# Substitutions in a minibinder against a peptidase M48 domain

Our target is a peptidase M48 domain-containing protein.

Target sequence: MRGSWKIRIIIGLLIAGYTYWQYNSSKEVNKYTGREQAMALEPQEEIAMGLQSRNQMAQQHGGLYPDESAQQTVDRVGKRLVDSSMAAGSEYVYEFHLLADDQTINAFALPGGQIFITYALFSQLETEDQLAGVLGHEIGHVLGRHSSERIADAGLWEGLAQAGSVGADMGGMIANMGQNKLLTNGRDDELESDDLGIRFMMKAGYDPYQMMQVMEILKASAGPNRVPEHKSTHPDPDNRMEKIEASIQKYKTELGL

Starting minibinder: METFAERLLRSAREAARNGTGQEIIVADIMLLSSLDNPAMRDDPRYFETVREVARANLEAQAQ

Computed backbone of the complex, before any changes:
């Protein structure tokens, strides 16, 4: 088998062809954003995975915060965002979990609607509008199906890198190309989640400019030599503040505000 | 004391090597949410781990 470079190239091309065909077969149009996406998970799989993983995820962050009053605030703001927007019509099951972790400033979402905010972040927020900015951004990731899309993309590029290694010594080059594409896609996902989150906030009657204040709170909480933990799970795209302003103006016009 | 980044990479590699299909998917999600963090992306272990988890996920789906 190692004696014929032509056979290895043919096998590599067949693997690459199958990998690419499989990726393209997973493409669907997201009915909430209008964008075509390759998706590794069906919506029912997203919901099931989120429900099955929610308790373990909470345990990794110190469990649920014990004060019911704080959790009720998170629930009320999250429900208001969902109920006033196109997220209400989705098949997803939205649950909002305030986590006891008072050291890690973070918020994140599992597919299917399981949304988490640490007490460390919650306690830094000064208004319900700021909480709405955080939760709206996470709802945006759920409705945008970003996790399913990122998994599909990572699988494509790993499959192509393996094909490149089999056929020729090209696996490393292909992996580097995939790395750059994943970074670009991750930043685009953050912009889309901001845009959706701003729309949710405005539909729910929250001040969308408070999204900018959330960014300032996250920046200030990092200290001079430390990257905030929230930025570890939410890549910071170029021109983010400019794009947030543009989204606000767009939805002011669209909603007659 | 283990940083968030170190904990994320360690748990993701554990999931890739010993986890169920669902644990691998959760690890994939958590890693891919960190793509644009300079502290993560400049660590060579980060993208090595992203690839390891993606490979494990492909292998789990093939079964």
């Amino acid at each position: 088998m190692r004696g014929s470079w032509k056979i290895r190239i043919i096998i590599g091309l067949l693997i690459a062809g199958y990998t690419y065909w499989q990726y393209n077969s997973s493409k669907e149009v997201n009915k909430y954003t209008g964008r075509e996406q390759a998706m590794a998970l069906e919506p029912q799989e997203e919901i099931a995975m989120g429900l099955q993983s929610r308790n373990q995820m909470a345990q990794q962050h110190g469990g649920l915060y014990p004060d019911e009053s704080a959790q009720q605030t998170v629930d009320r703001v999250g429900k208001r965002l969902v109920d006033s927007s196109m997220a209400a019509g989705s098949e997803y099951v939205y649950e909002f979990h305030l986590l006891a972790d008072d050291q890690t400033i973070n918020a994140f979402a599992l597919p299917g609607g399981q949304i988490f905010i640490t007490y460390a972040l919650f306690s830094q927020l000064e208004t319900e509008d700021q909480l709405a900015g955080v939760l709206g951004h996470e709802i945006g990731h759920v409705l945008g199906r970003h996790s399913s899309e990122r998994i599909a993309d990572a699988g494509l590029w790993e499959g192509l890198a393996q094909a490149g290694s089999v056929g020729a010594d090209m696996g490393g080059m292909i992996a580097n190309m995939g790395q750059n594409k994943l970074l670009t896609n991750g930043r685009d996902d953050e912009l889309e989640s901001d845009d959706l989150g701003i729309r949710f906030m405005m539909k729910a009657g929250y001040d969308p400019y408070q999204m900018m204040q959330v960014m300032e709170i996250l920046k200030a909480s990092a200290g001079p030599n430390r990257v905030p933990e929230h930025k570890s799970t939410h890549p910071d795209p170029d021109n983010r503040m400019e794009k947030i302003e543009a989204s606000i103006q767009k939805y002011k016009t669209e909603l007659g505000l | 004391m283990e940083t968030f980044a170190e904990r994320l990479l360690r748990s993701a590699r554990e999931a890739a090597r010993n986890g169920t299909g669902q644990e691998i998917i959760v690890a994939d999600i958590m890693l891919l949410s960190s793509l644009d963090n300079p502290a993560m992306r400049d660590d060579p272990r980060y993208f090595e781990t992203v690839r390891e988890v993606a490979r494990a996920n492909l292998e789990a789906q093939a079964q």

All structures and outcomes here come from computed predictions of the interface, not from measurements.

## 1. D28V/R51H

We begin with D28V/R51H, and predicted binding is sharply reduced. In the starting binder, Asp28 on helix 2 rests against target Ile151, while Arg51 on helix 4 touches target Ala175 and forms a salt bridge with target Glu158. The mutant cannot be placed reliably on the target. Losing that charge pair is a plausible cause, but we cannot separate the two substitutions.

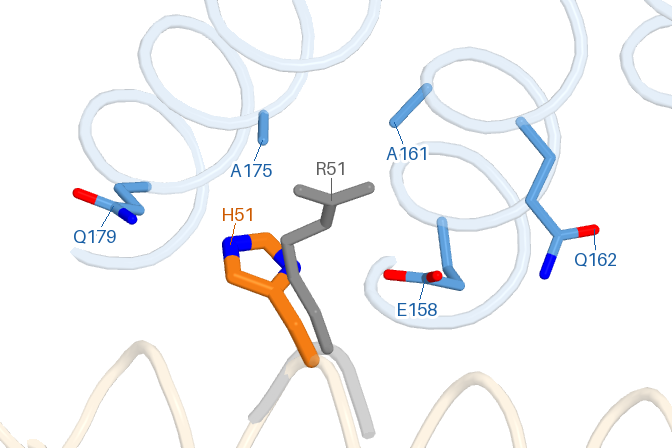
R51H near target Glu158 and Ala175, with the old side chain in gray, the new one in orange and target residues in blue. Only one of the repeated predictions is pictured each time, with dashes for its possible hydrogen bonds; only those that persist from model to model count as bonds in the text.

## 2. D28I/N57W

D28I/N57W gives a predicted loss against the starting design. Ile28 keeps the contact with target Ile151. On helix 4, Asn57 only grazes that same residue, whereas tryptophan lies against the target's Ala40, Ile151 and Gly155. Meanwhile, binder Leu32 loses its own contact with Ile151, so the added bulk may be displacing useful packing.

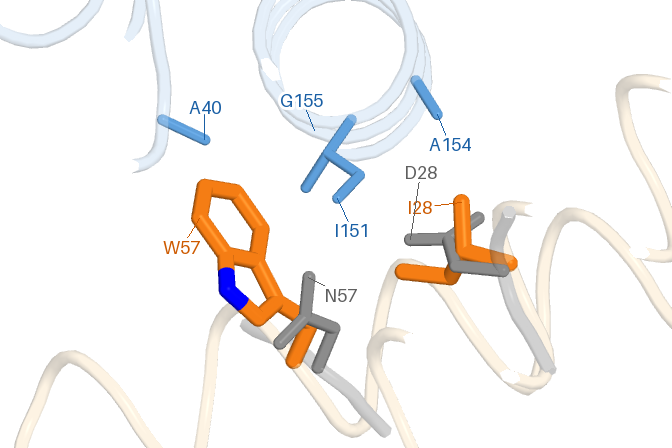
N57W and D28I beside target Ala40, Ile151, Ala154 and Gly155.

## 3. F47L/L58M

The pair F47L/L58M is predicted to weaken binding. Both positions are on helix 4. Phe47 lies against target Gln179 and Leu183; the smaller leucine keeps Gln179 but trades Leu183 for Ala175. Met58 meets target Gly155 and Glu158, just as Leu58 does. Suspicion therefore falls on the missing aromatic ring, though this mutant does not isolate it.

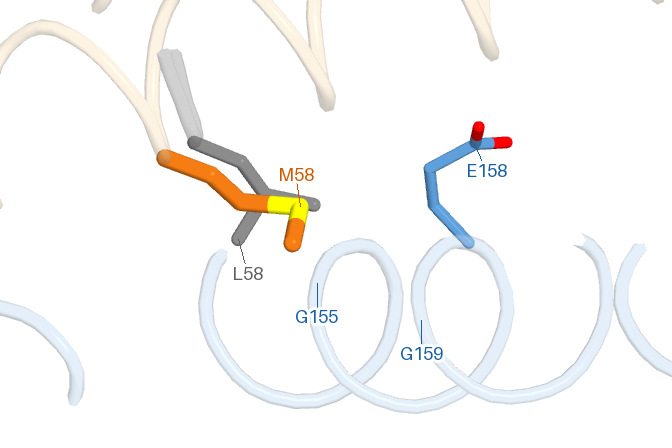
L58M next to target Gly155, Glu158 and Gly159.

## 4. D36A/R55K

With D36A/R55K, predicted binding is reduced. Asp36, in the loop after helix 2, makes a salt bridge with target Arg187, and Arg55 on helix 4 makes one with target Glu158. Both bridges disappear, although Ala36 still touches target Pro235 and Lys55 still touches Glu158. The mutant seems to give up charge pairs and get nothing in return.

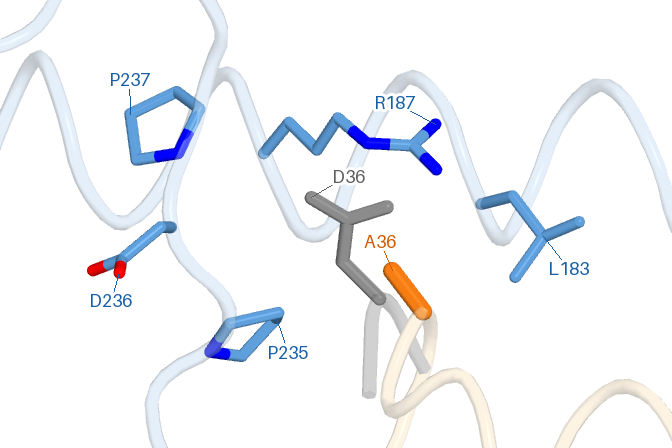
D36A with target Leu183, Arg187 and Pro235.

## 5. I29V/S34N

Now take I29V/S34N: predicted binding is improved, and this becomes the best design so far. Both substitutions lie on helix 2. Valine, one carbon smaller than isoleucine, stays against target Met49, Pro111 and Ser147 but lets go of Ile151. Ser34 hydrogen-bonds to the backbone of target Ser232, which Asn34 merely brushes. These lost contacts do not explain the gain, but both substitutions carry forward.

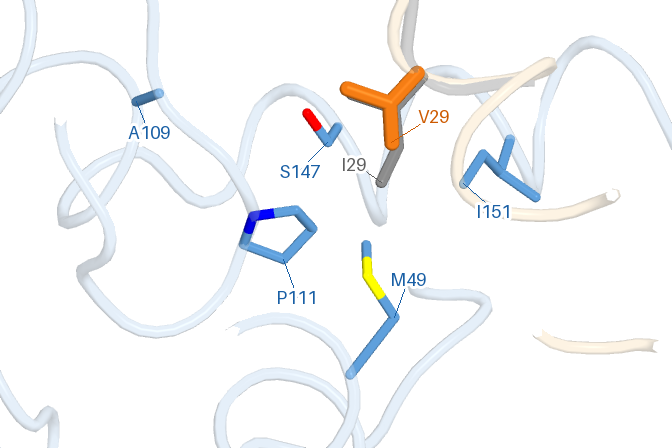
I29V among target Met49, Pro111, Ser147 and Ile151.

## 6. D36W/R41S

D36W/R41S brings a large predicted loss. Loop residue Asp36 sits against target Pro235, while the tryptophan only skims target Asn106 and Glu190. On helix 3, shortening Arg41 to serine all but removes its contact with target Leu183. The whole binder shifts, perhaps because the loop cannot accommodate so large a ring in its former position.

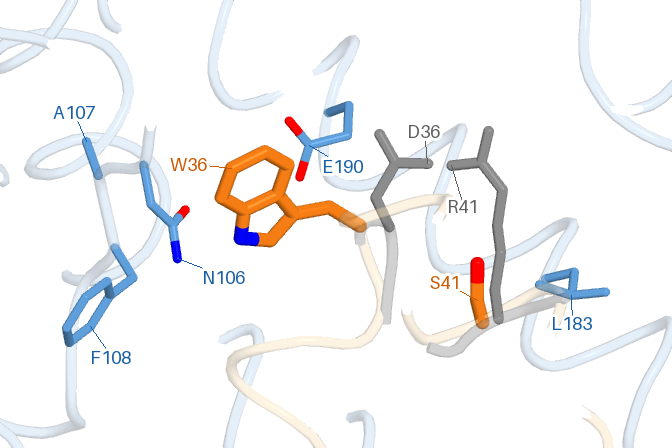
D36W and R41S near target Asn106, Leu183 and Glu190, with the old binder superimposed on the new pose.

## 7. D28L/R55F

D28L/R55F is predicted to strengthen binding, and both substitutions join the best design so far. Leu28 offers target Ile151 a hydrophobic partner in place of a carboxylate. Phe55 gives up the salt bridge to target Glu158, but its ring lies along that residue and reaches target Gln162. Binder Leu32 loses touch with target Ala154. So the bridge from position 55 is dispensable here, and better nonpolar packing at either site may account for the gain.

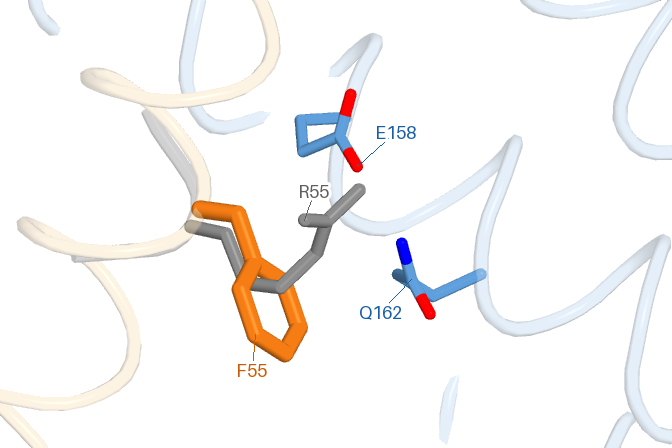
R55F alongside target Glu158 and Gln162.

## 8. M30F/L35Y

For M30F/L35Y, predicted binding is greatly reduced. On helix 2, Met30 contacts target Met57 and Phe108; phenylalanine keeps Met57 and exchanges Phe108 for Leu110. In the loop, Leu35 rests on target Leu182 and Gly186, whereas tyrosine leaves Leu182 and hydrogen-bonds to target Glu190. The new bond is evidently not enough, and a rigid ring may fit poorly at one or both sites.

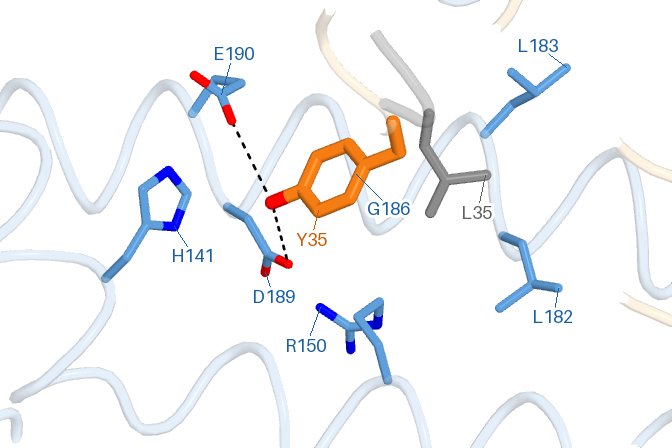
L35Y surrounded by target Arg150, Leu182, Gly186 and Glu190.

## 9. N37R/F47L

Next is N37R/F47L, a severe predicted loss. Asn37 in the loop has no consistent partner on the target, while Phe47 covers target Gln179 and Leu183. No trustworthy arrangement emerges for the mutant, so we have no new contacts to read. F47L has now appeared in two losing pairs, which suggests the ring matters, although the new arginine could also contribute.

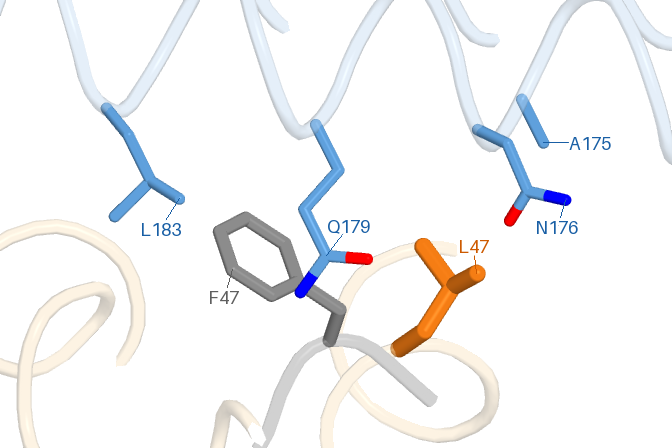
F47L facing target Ala175, Gln179 and Leu183.

## 10. V29W/A54Y

V29W/A54Y is predicted to weaken binding drastically. Val29 nestles against target Pro111 and Ser147, and Ala54 on helix 4 sits close to target Ala154 and Glu158. With large aromatics at both positions, the binder's placement becomes uncertain. The simplest inference is that at least one of these sites lacks the room.

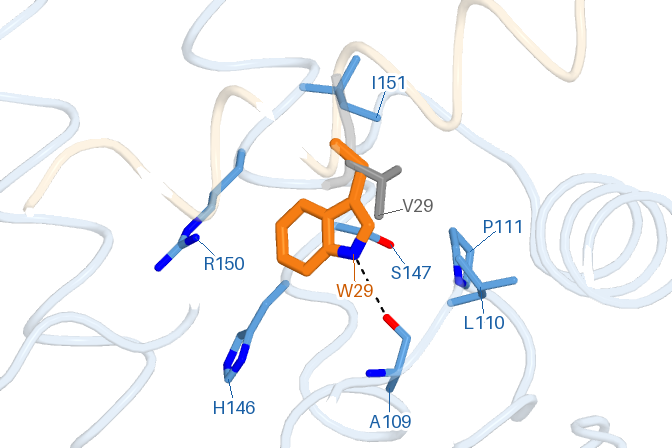
V29W amid target Pro111, Ser147, Arg150 and Ile151.

## 11. Q22S/V29L

A large predicted loss follows from Q22S/V29L. Gln22 on helix 2 leans on target Gln52 and hydrogen-bonds to target Ser53; serine offers just a hydrogen bond to Gln52. Leu29 touches target Pro111 and Ser147, as valine does. Such modest changes hardly explain the size of the effect. Position 29 may be sensitive to shape, but we cannot rule out the serine.

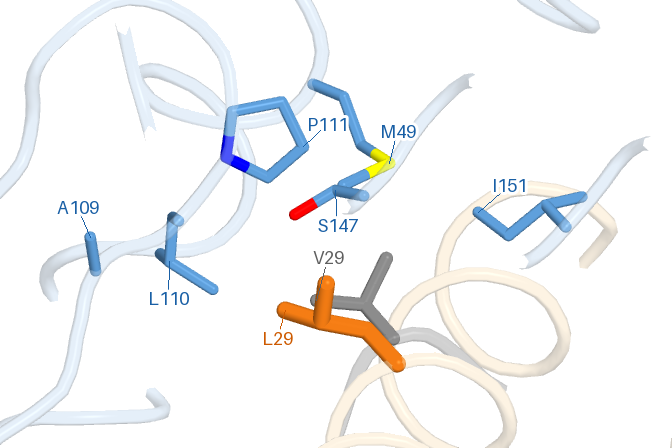
V29L with target Met49, Pro111 and Ser147.

## 12. P38Y/F55Y

P38Y/F55Y reduces predicted binding. Position 38 on helix 3 makes no lasting contact with the target as either proline or tyrosine, and Tyr55 keeps the ring against target Glu158 and Gln162. Elsewhere, contacts reshuffle: binder Leu35 leaves target Gly186, for example, while binder Leu32 picks up target Leu182. Nothing here points to a clear cause.

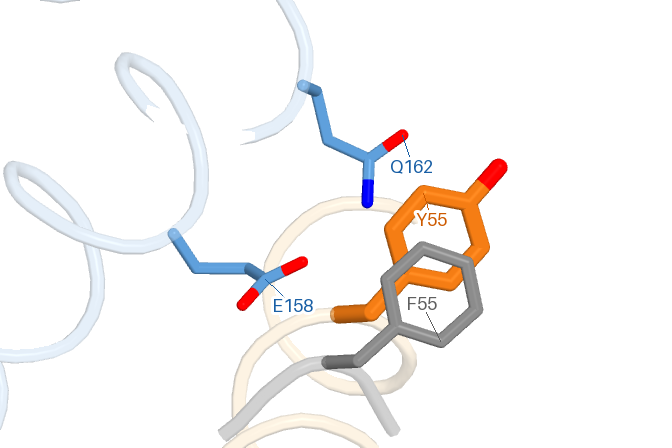
F55Y beside target Glu158 and Gln162.

## 13. L35E/D36Y

With L35E/D36Y, predicted binding is much reduced. In the best design so far, Leu35 lies against target Leu182 and Gly186, and Asp36 pairs with target Arg187. The mutant has no dependable docking position. It puts a charge on a nonpolar patch near target Glu190 and also removes a salt bridge partner, and either change could unseat the loop.

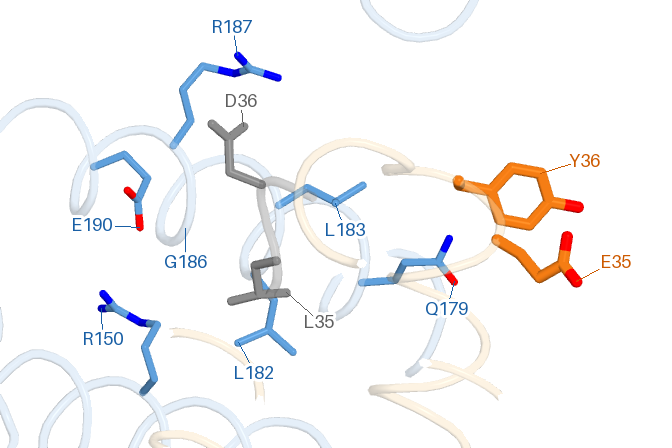
D36Y and L35E near target Leu182, Gly186, Arg187 and Glu190, with the mutant superimposed on the earlier design's pose.

## 14. Q22V/A39Y

Q22V/A39Y leaves predicted binding essentially unchanged, and neither substitution is kept. Val22 still touches target Gln52 but cannot make the hydrogen bond to target Ser53. On helix 3, where Ala39 has no regular partner, tyrosine reaches the target's Gly223, Pro224 and Val227. The two effects may cancel, or both may be small.

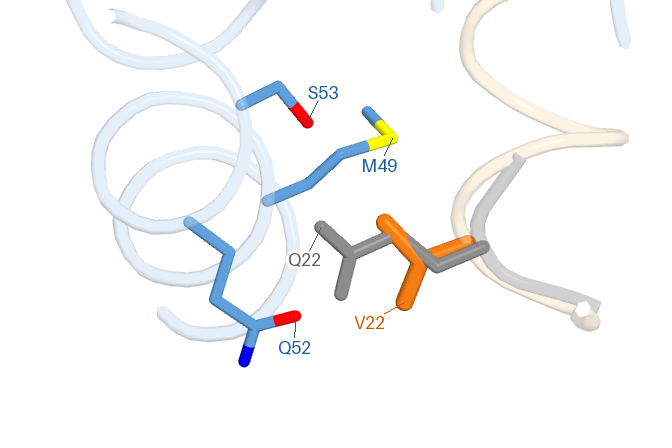
Q22V next to target Met49, Gln52 and Ser53.

## 15. I25L/N34Q

I25L/N34Q yields a predicted gain and becomes the best design so far. On helix 2, Leu25 keeps the contact with target Met49 and adds target Ile151. Asn34 has no stable contact, but the longer glutamine reaches target Met57 and Phe108 and hydrogen-bonds to target Asn106.

The binder also shifts. Its Phe4 moves from target Thr104 onto Met57, Gln60 and His61, its Gln22 loses the bond to target Ser53, and its Val29 leaves target Ser147. The benefit could come from either side chain or from this reseating as a whole.

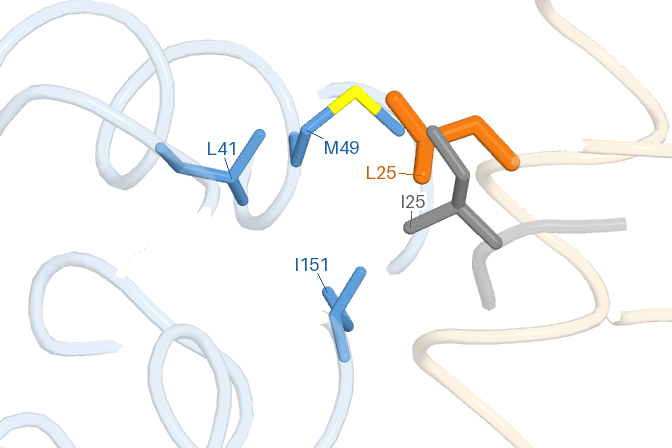
I25L among target Leu41, Met49 and Ile151.

## 16. Q22N/N37Q

Predicted binding stays about level with Q22N/N37Q, which is not carried forward. The shorter Asn22 preserves the hydrogen bond to target Gln52 but loses the packing against it. In the loop, Gln37 hydrogen-bonds to target Asn106, which Asn37 scarcely reaches. Notice that an extra hydrogen bond need not bring a net benefit, perhaps because these polar groups can bond to water instead.

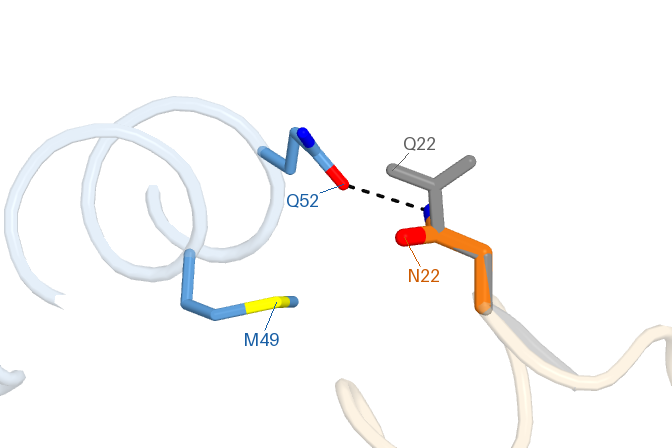
Q22N near target Met49 and Gln52.

## 17. Q22R/L58M

Q22R/L58M makes little difference to predicted binding, so the best design so far stands. Arg22 lies against target Gln52 without glutamine's hydrogen bond. Met58 keeps leucine's contact with target Glu158 and adds target Gly159. Both sites appear fairly tolerant, which fits the idea that F47L is the costly half of mutant 3.

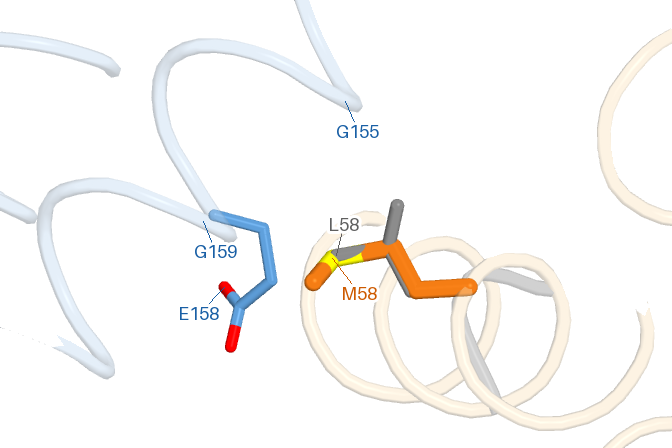
L58M alongside target Gly155, Glu158 and Gly159.

## 18. V29N/L35N

V29N/L35N is predicted to weaken binding greatly. Asn29 meets target Met49 and Pro111 as valine does, but presents an amide to those nonpolar side chains. Asn35 abandons leucine's contacts with target Arg150 and Gly186, and instead touches target Leu182 and hydrogen-bonds to its backbone. Binder Phe4 also slips off target Met57. Burying polar groups probably costs more than the new bond repays.

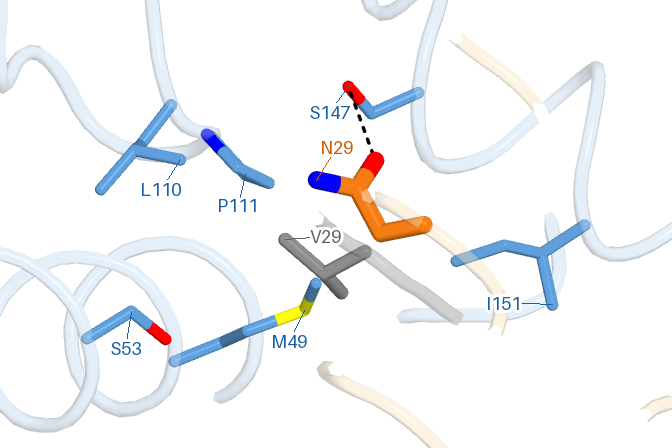
V29N amid target Met49, Pro111, Ser147 and Ile151.

## What this target wants from a binder

The best design overall is mutant 15, which carries I25L/D28L/I29V/S34Q/R55F relative to the start. Its predicted binding is greatly improved, and its interface is modelled with confidence.

Final sequence: METFAERLLRSAREAARNGTGQEILVALVMLLSQLDNPAMRDDPRYFETVREVAFANLEAQAQ

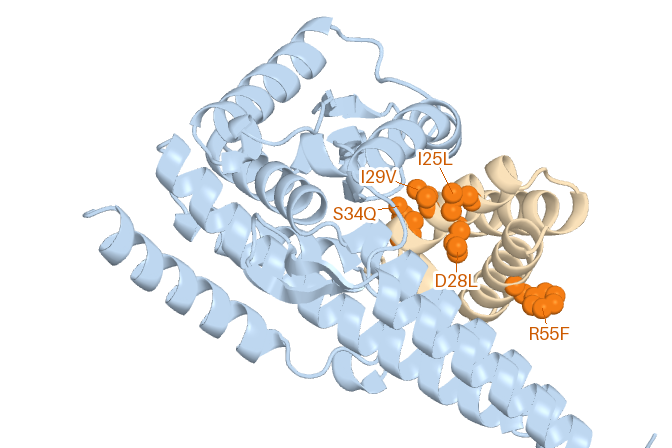
The whole final complex, with the target in pale blue, the binder in pale orange and side chains that differ from the start as orange spheres.

Because the substitutions come in pairs, lessons about single positions are inferences. On helix 2, the predictions favor aliphatic side chains: Leu25, Leu28 and Leu32 around target Ile151, a compact Val29 against target Met49 and Pro111, and Met30 on target Met57. Glutamine at 34 has the length to reach target Asn106 and Phe108, and Phe4 on helix 1 adds packing nearby.

In the loop, they favor leucine at 35 and aspartate at 36. Every mutant replacing Asp36 shows a predicted loss, although the final pose does not say why: there it lacks its salt bridge and sits near the like-charged target Glu190.

On helix 4, they favor Phe47 against target Leu182 and Leu183, Arg51 paired with target Glu158, a small Ala54, and Phe55 along target Glu158 and Gln162. Binder positions 22 and 58 look more forgiving, though each also figures in a losing pair.

The predictions argue against bulky rings at binder positions 29, 30, 35, 36 and 54, polar side chains at 29 and 35, and giving up Phe47 or Arg51. Above all, they favor side chains whose size and polarity suit their site, since added contacts alone often bring no predicted gain.